# Side-chain substitutions in a helical minibinder against RsfS

The binder covers a largely hydrophobic stretch of β-sheet, with its bordering loops and helical residues, on the bacterial ribosomal silencing factor RsfS. It is a 63-residue minibinder made of two helices joined by a loop.

Target sequence: MISKELADVVVDALHEMKGQSVVCIDVNKLTEITDYMVIVTGTSSTHLKALADEVITKVKEAGGRVNGMEGRMQAEWILVDLGGVVVHIMLAPVRALYNLEDLWNFASESESQEDKKAAAGAAGDEEK

Starting binder: SNEELLQLFRRLYRALRALRDELVRRLEAGEAGEEEDEVRELIAAFERSMVAMAKIIRKLEAQ

Modelled complex:
Amino acid sequence: MISKELADVVVDALHEMKGQSVVCIDVNKLTEITDYMVIVTGTSSTHLKALADEVITKVKEAGGRVNGMEGRMQAEWILVDLGGVVVHIMLAPVRALYNLEDLWNFASESESQEDKKAAAGAAGDEEK
Amino acid sequence: SNEELLQLFRRLYRALRALRDELVRRLEAGEAGEEEDEVRELIAAFERSMVAMAKIIRKLEAQ
Repeated sequence: MISKELADVVVDALHEMKGQSVVCIDVNKLTEITDYMVIVTGTSSTHLKALADEVITKVKEAGGRVNGMEGRMQAEWILVDLGGVVVHIMLAPVRALYNLEDLWNFASESESQEDKKAAAGAAGDEEK
Repeated sequence: SNEELLQLFRRLYRALRALRDELVRRLEAGEAGEEEDEVRELIAAFERSMVAMAKIIRKLEAQ
């Protein structure tokens, strides 16, 4: 199954189960680990589980394989590894945390020194 | 845009790190209960996702 077709199956399943703020990102040129990352928000622990279960059901029905699923029991952030697609299913309060750019990150990293050190070996920036 | 993607992945990385750190705290405090093995596996999965996101962030910063 082509990774794009797999991603489409996943996105459709998430919309059918009323997943919020579904984002599908082609990361093929950015990492070798997967081709697409799909991010979605659920409204409750029960909703997260339903989203994850529907993704797995629809992928299997389409002839895809499921490599793994983690976090279902805790139901705060569920990861579903489909090989060519990795799905991140997070609870709304958790996503709100990352959207707020928590003050500890900005206060302690006002100059982004950690990110700059991680990129120190990169060539100069080129805007596309 | 690449700048929007970079901000998205940086925010995701920070959120995963914060949750990974909280899960570690729960294990060290004995608060995982009978879910201890599942929490350890989730921590490992978060760490793998953080590595993947760090690579994506580096690629986007180089562009």

Every structure and binding outcome here is a computed prediction about the interface, and none has been tested by experiment. Each mutant is built on the baseline, the best design so far, and compared with it. All substitutions are in the binder.

## 1. Phenylalanine 9 to tyrosine, methionine 53 to threonine

Changing phenylalanine 9 to tyrosine and methionine 53 to threonine decreases predicted affinity. In the baseline, Phe9 on helix 1 rests against the target's Ile25, Val27 and Met37, while Met53 on helix 2 grazes target His88. The mutant cannot be placed reliably. Added polarity may suit this greasy surface poorly, but neither substitution can be singled out.

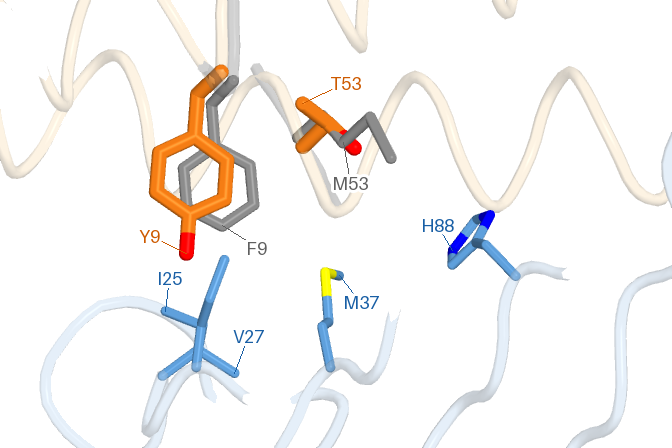
Phenylalanine 9 to tyrosine and methionine 53 to threonine, overlaid on the baseline pose, with old side chains gray, new ones orange, and target Ile25, Val27, Met37 and His88 blue. These views use one predicted model apiece and draw its polar contacts as dashes; the text follows the consensus of the predictions, so the two can differ.

## 2. Glutamate 41 to arginine

With glutamate 41 to arginine, predicted affinity increases greatly. Glu41, on helix 2, holds a negative charge close to the target's Glu70. Arginine lies against that glutamate and forms a salt bridge, so the gain probably comes from turning repulsion into attraction. Binder Met53 also settles onto target Met37. This mutant becomes the baseline.

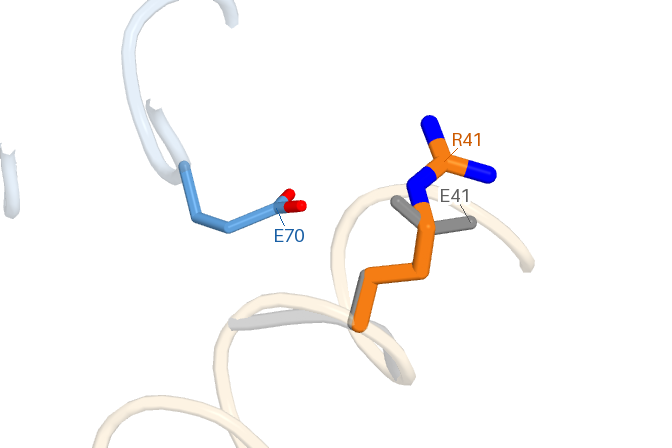
Glutamate 41 to arginine, beside target Glu70.

## 3. Arginine 11 to lysine, leucine 12 to valine

The mutant combining arginine 11 to lysine with leucine 12 to valine is expected to be a much weaker binder. Arg11 ordinarily pairs with the target's Asp102 and touches its Leu103, and Leu12 meets target Ile39. Both replacements have shorter reach, which may matter, but the mutant has no trustworthy pose to check this against.

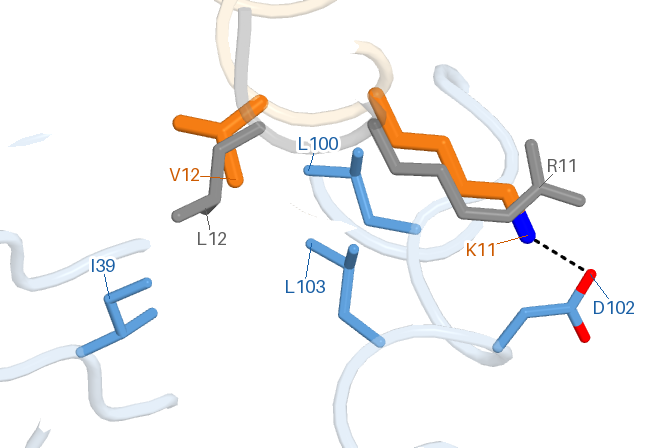
Arginine 11 to lysine and leucine 12 to valine, with target Ile39, Leu100, Asp102 and Leu103.

## 4. Leucine 42 to aspartate

Predicted affinity decreases on changing leucine 42 to aspartate. The leucine, on helix 2, covers the target's Glu70 and Gly71. Aspartate hydrogen-bonds to the Gly71 backbone, but it returns negative charge to the neighborhood of Glu70, and binder Arg41 loses its salt bridge. The electrostatic cost seems to outweigh the new bond.

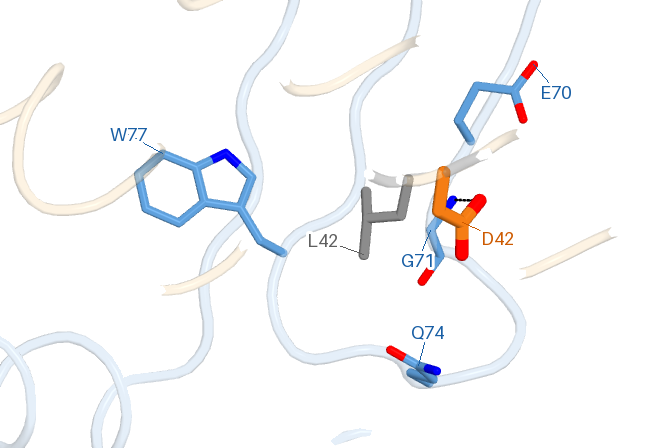
Leucine 42 to aspartate, among target Glu70, Gly71, Gln74 and Trp77.

## 5. Leucine 19 to isoleucine

Leucine 19 to isoleucine brings a large decrease in predicted affinity. Either side chain reaches from helix 1 to the target's Trp77 and Tyr98, so the contacts do not explain it. Isoleucine branches at the β-carbon, which may be awkward in a helix lying against aromatic rings.

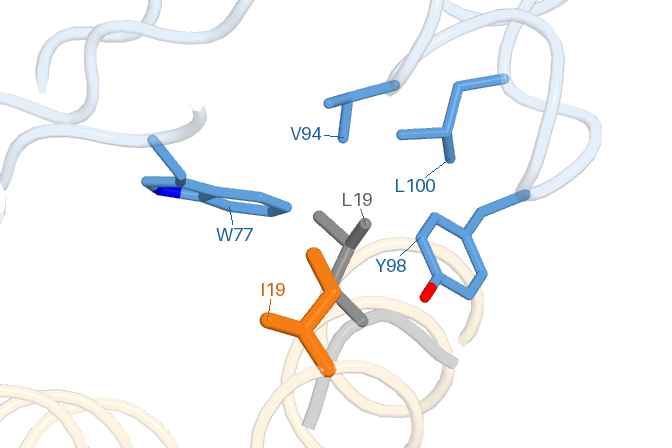
Leucine 19 to isoleucine, with target Trp77, Val94, Tyr98 and Leu100.

## 6. Lysine 55 to leucine

Changing lysine 55 to leucine leaves predicted affinity about the same. The lysine, on helix 2, only brushes the target's loop residues Leu30 and Ile33. Leucine makes fuller contact with Ile33, apparently to little effect, and the baseline keeps its lysine.

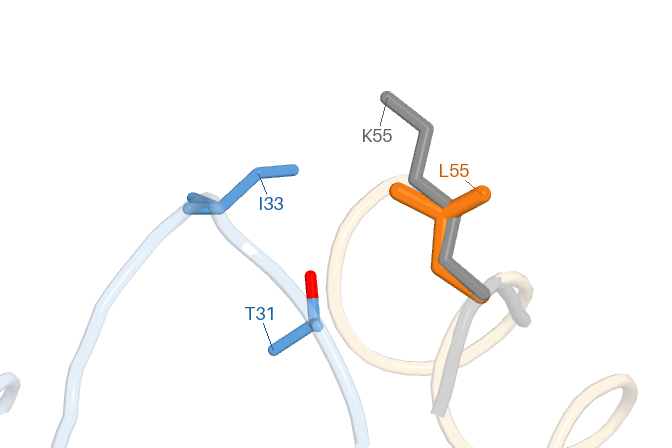
Lysine 55 to leucine, near target Thr31 and Ile33.

## 7. Lysine 55 to glutamine

Changing lysine 55 to glutamine is expected to give a much stronger binder. Glutamine leans on the target's Ile33, as leucine does, but also hydrogen-bonds to its Thr31. That comparison suggests the polar contact is what counts on this loop. Gln55 joins Arg41 in the baseline.

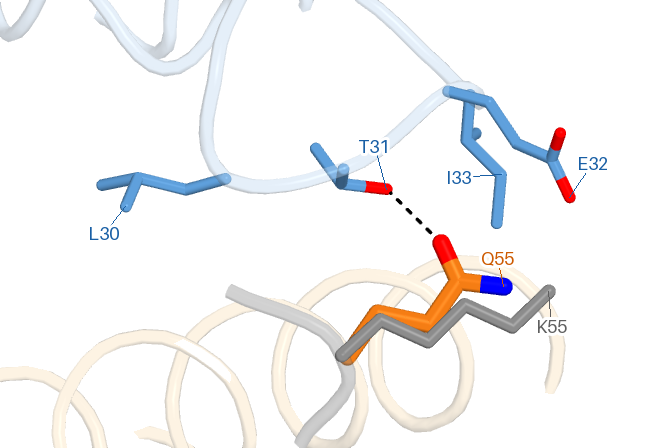
Lysine 55 to glutamine, with target Leu30, Thr31, Glu32 and Ile33.

## 8. Glutamate 35 to lysine

With glutamate 35 to lysine, predicted affinity decreases. This residue, in the binder's loop, touches the target's Met73 before and after the charge reversal. The binder shifts on the target, but the local contact offers no clear cause for the loss.

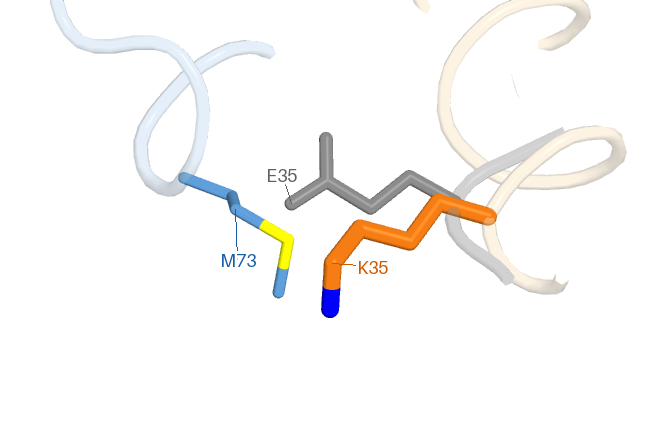
Glutamate 35 to lysine beside target Met73, with the baseline overlaid on the mutant's pose.

## 9. Leucine 16 to alanine

Predicted affinity is essentially unchanged by leucine 16 to alanine. Even the methyl group reaches the target's Trp77, so leucine's bulk appears dispensable. Elsewhere, binder Ser49 gains a hydrogen bond to target His88 and binder Gln55 bonds to the backbone of target Glu32, while binder Met53 leaves target Met37. The baseline stays as it is.

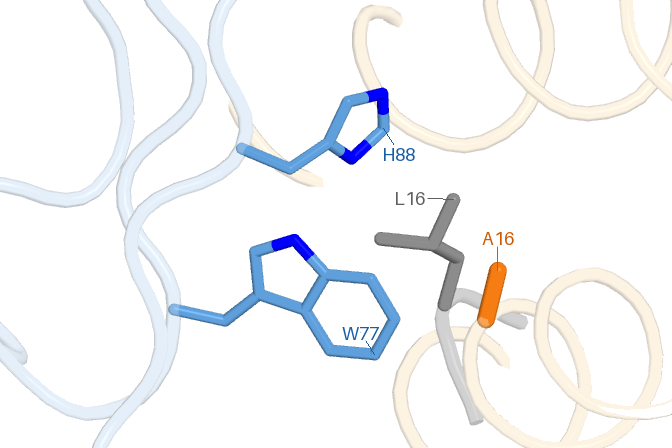
Leucine 16 to alanine, with target Trp77 and His88.

## 10. Methionine 53 to phenylalanine

The methionine 53 to phenylalanine mutant is expected to bind about as well as the baseline. The ring keeps methionine's contact with the target's Met37 and extends to its His88. The wider coverage brings no evident benefit and is not carried forward.

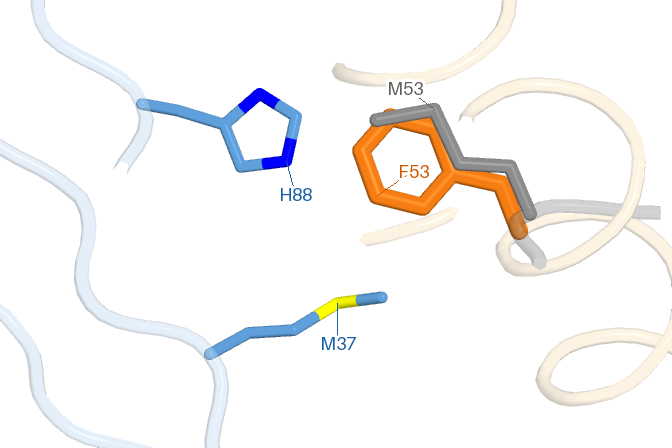
Methionine 53 to phenylalanine, with target Met37 and His88.

## 11. Leucine 5 to isoleucine

Leucine 5 to isoleucine is expected to make a weaker binder. Near the start of helix 1, Leu5 sits against the target's Ile25, whereas isoleucine finds no consistent partner. Binder Phe9 picks up target Val27, but that apparently fails to compensate.

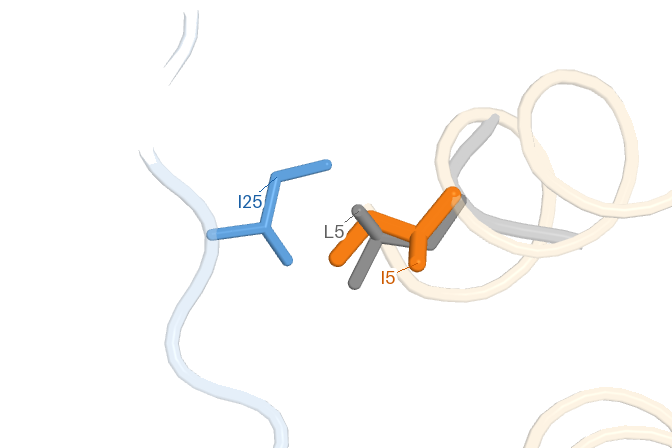
Leucine 5 to isoleucine, near target Ile25.

## 12. Alanine 15 to valine

Predicted affinity decreases sharply with alanine 15 to valine. The alanine tucks against the target's Trp77 and Tyr98. Valine retains only Trp77, and binder Met53 loses touch with target Met37. The larger, branched side chain plausibly keeps helix 1 from seating closely.

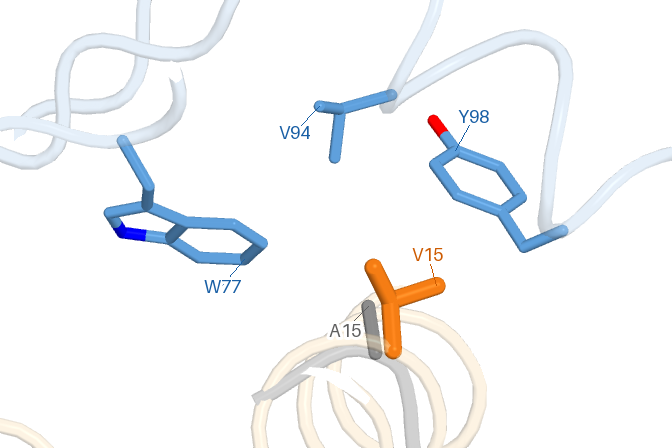
Alanine 15 to valine, with target Trp77, Val94 and Tyr98.

## 13. Phenylalanine 9 to tyrosine, arginine 11 to valine

Together, phenylalanine 9 to tyrosine and arginine 11 to valine greatly decrease predicted affinity. Tyr9 preserves the contacts with the target's Ile25 and Met37. Val11 touches target Tyr98 but cannot replace the salt bridge to target Asp102, and binder Met53 again parts from Met37. The lost charge pair and the added hydroxyl are both plausible causes, and this mutant does not separate them.

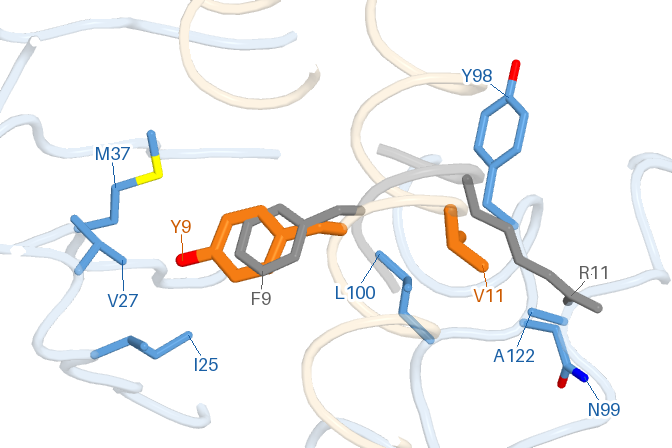
Phenylalanine 9 to tyrosine and arginine 11 to valine, with target residues including Ile25, Val27, Met37 and Tyr98.

## 14. Leucine 5 to phenylalanine, leucine 16 to arginine

Pairing leucine 5 to phenylalanine with leucine 16 to arginine is expected to yield a far weaker binder. In the baseline, Leu5 contacts target Ile25 and Leu16 contacts target Trp77, but no dependable arrangement emerges for the mutant. A bulky ring at the first site or a charge at the second could be responsible.

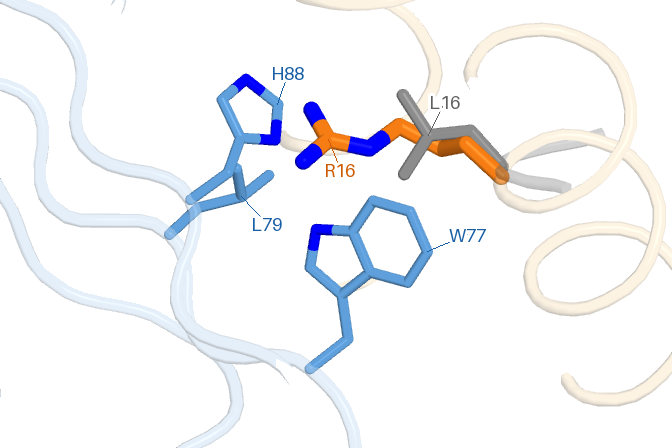
Leucine 16 to arginine, overlaid on the baseline pose, with target Trp77, Leu79 and His88.

## 15. Leucine 8 to histidine

On changing leucine 8 to histidine, predicted affinity decreases steeply. Both residues touch the target's Leu103, and binder Ser49 even gains a hydrogen bond to target His88, so lost contacts are not the explanation. A polar imidazole is probably a poor match for these hydrophobic surroundings.

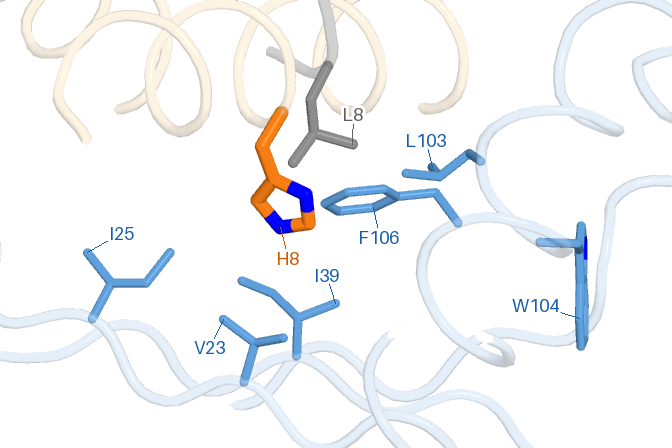
Leucine 8 to histidine, among target Val23, Ile25, Ile39, Leu103, Trp104 and Phe106.

## 16. Leucine 16 to alanine, leucine 19 to alanine

Combining leucine 16 to alanine with leucine 19 to alanine increases predicted affinity. Both alanines still meet the target's Trp77, and Ala19 keeps target Tyr98. The binder shifts, bringing its Phe9, Ala15 and Ala45 onto the target's Val27, Leu100 and Leu79, respectively. Smaller side chains may let the helices settle closer. Since Ala16 alone is neutral, the gain appears to need Ala19, by itself or in concert with Ala16. Both enter the baseline.

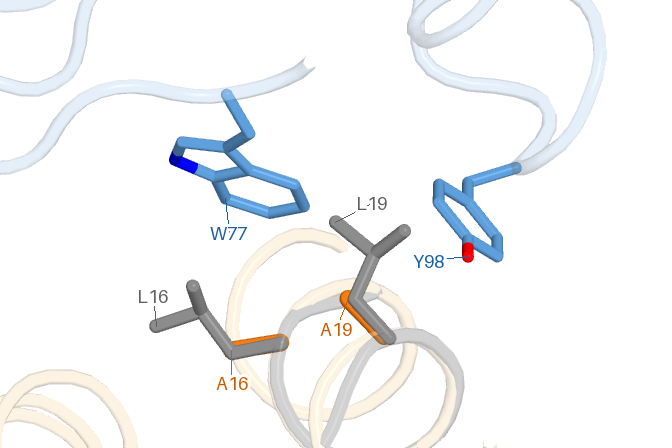
Leucine 16 to alanine and leucine 19 to alanine at target Trp77 and Tyr98, with the earlier binder overlaid on the mutant's pose.

## 17. Leucine 8 to valine

Leucine 8 to valine makes little difference to predicted affinity. Valine holds the target's Leu103 but gives up its Ile25, and binder Ala16 slips off target Trp77. Set beside the histidine mutant, this suggests that nonpolar character matters more than length here. The baseline retains Leu8.

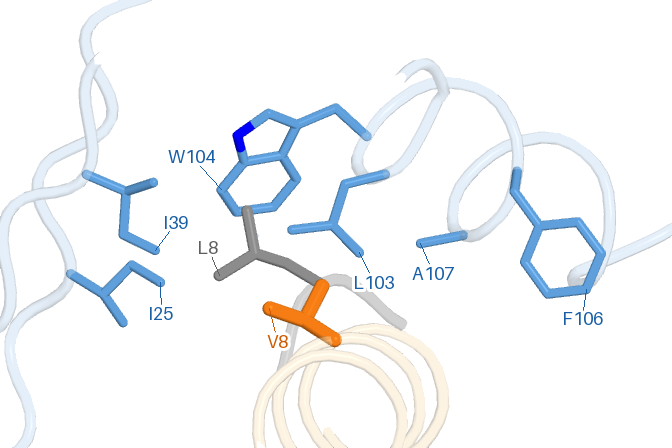
Leucine 8 to valine, among target Ile25, Ile39, Leu103, Trp104, Phe106 and Ala107.

## What RsfS wants from a binder

The best design is mutant 16, which carries Ala16, Ala19, Arg41 and Gln55 and is expected to be a much stronger binder than the start.

Final binder: SNEELLQLFRRLYRAARAARDELVRRLEAGEAGEEEDEVRRLIAAFERSMVAMAQIIRKLEAQ

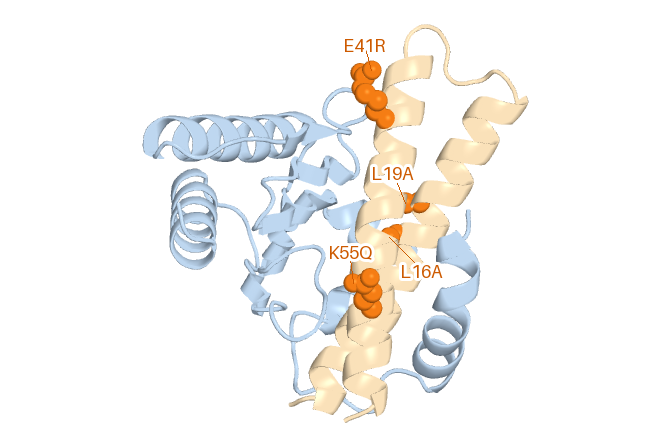
The final complex, with RsfS pale blue, the binder pale orange, and side chains that differ from the start as orange spheres.

Along helix 1, the predictions favor nonpolar side chains at positions 5, 8, 9 and 12, facing the target's Ile25, Val27, Met37, Ile39 and Leu103. Leucine is preferred to isoleucine at 5, although it makes no steady contact in the final pose. Over the target's Trp77 and Tyr98 they favor small residues, with alanine at 15, 16 and 19. Binder Arg11 is retained, now bonding to the backbone of target Asn99, but is never varied alone.

Along helix 2, they favor a positive charge at 41 opposite the target's Glu70, leucine over aspartate at 42, and glutamine at 55 to hydrogen-bond with the target's Thr31 and Glu32 backbone. Position 53 accepts methionine or phenylalanine. Binder Phe46 covers target Trp77 and Leu79, and binder Ile56 and Leu60 cover target Leu30, though these positions go untested.

The predictions disfavor acidic residues near the target's Glu70, β-branched side chains at binder positions 5, 15 and 19, histidine at 8 and lysine at 35.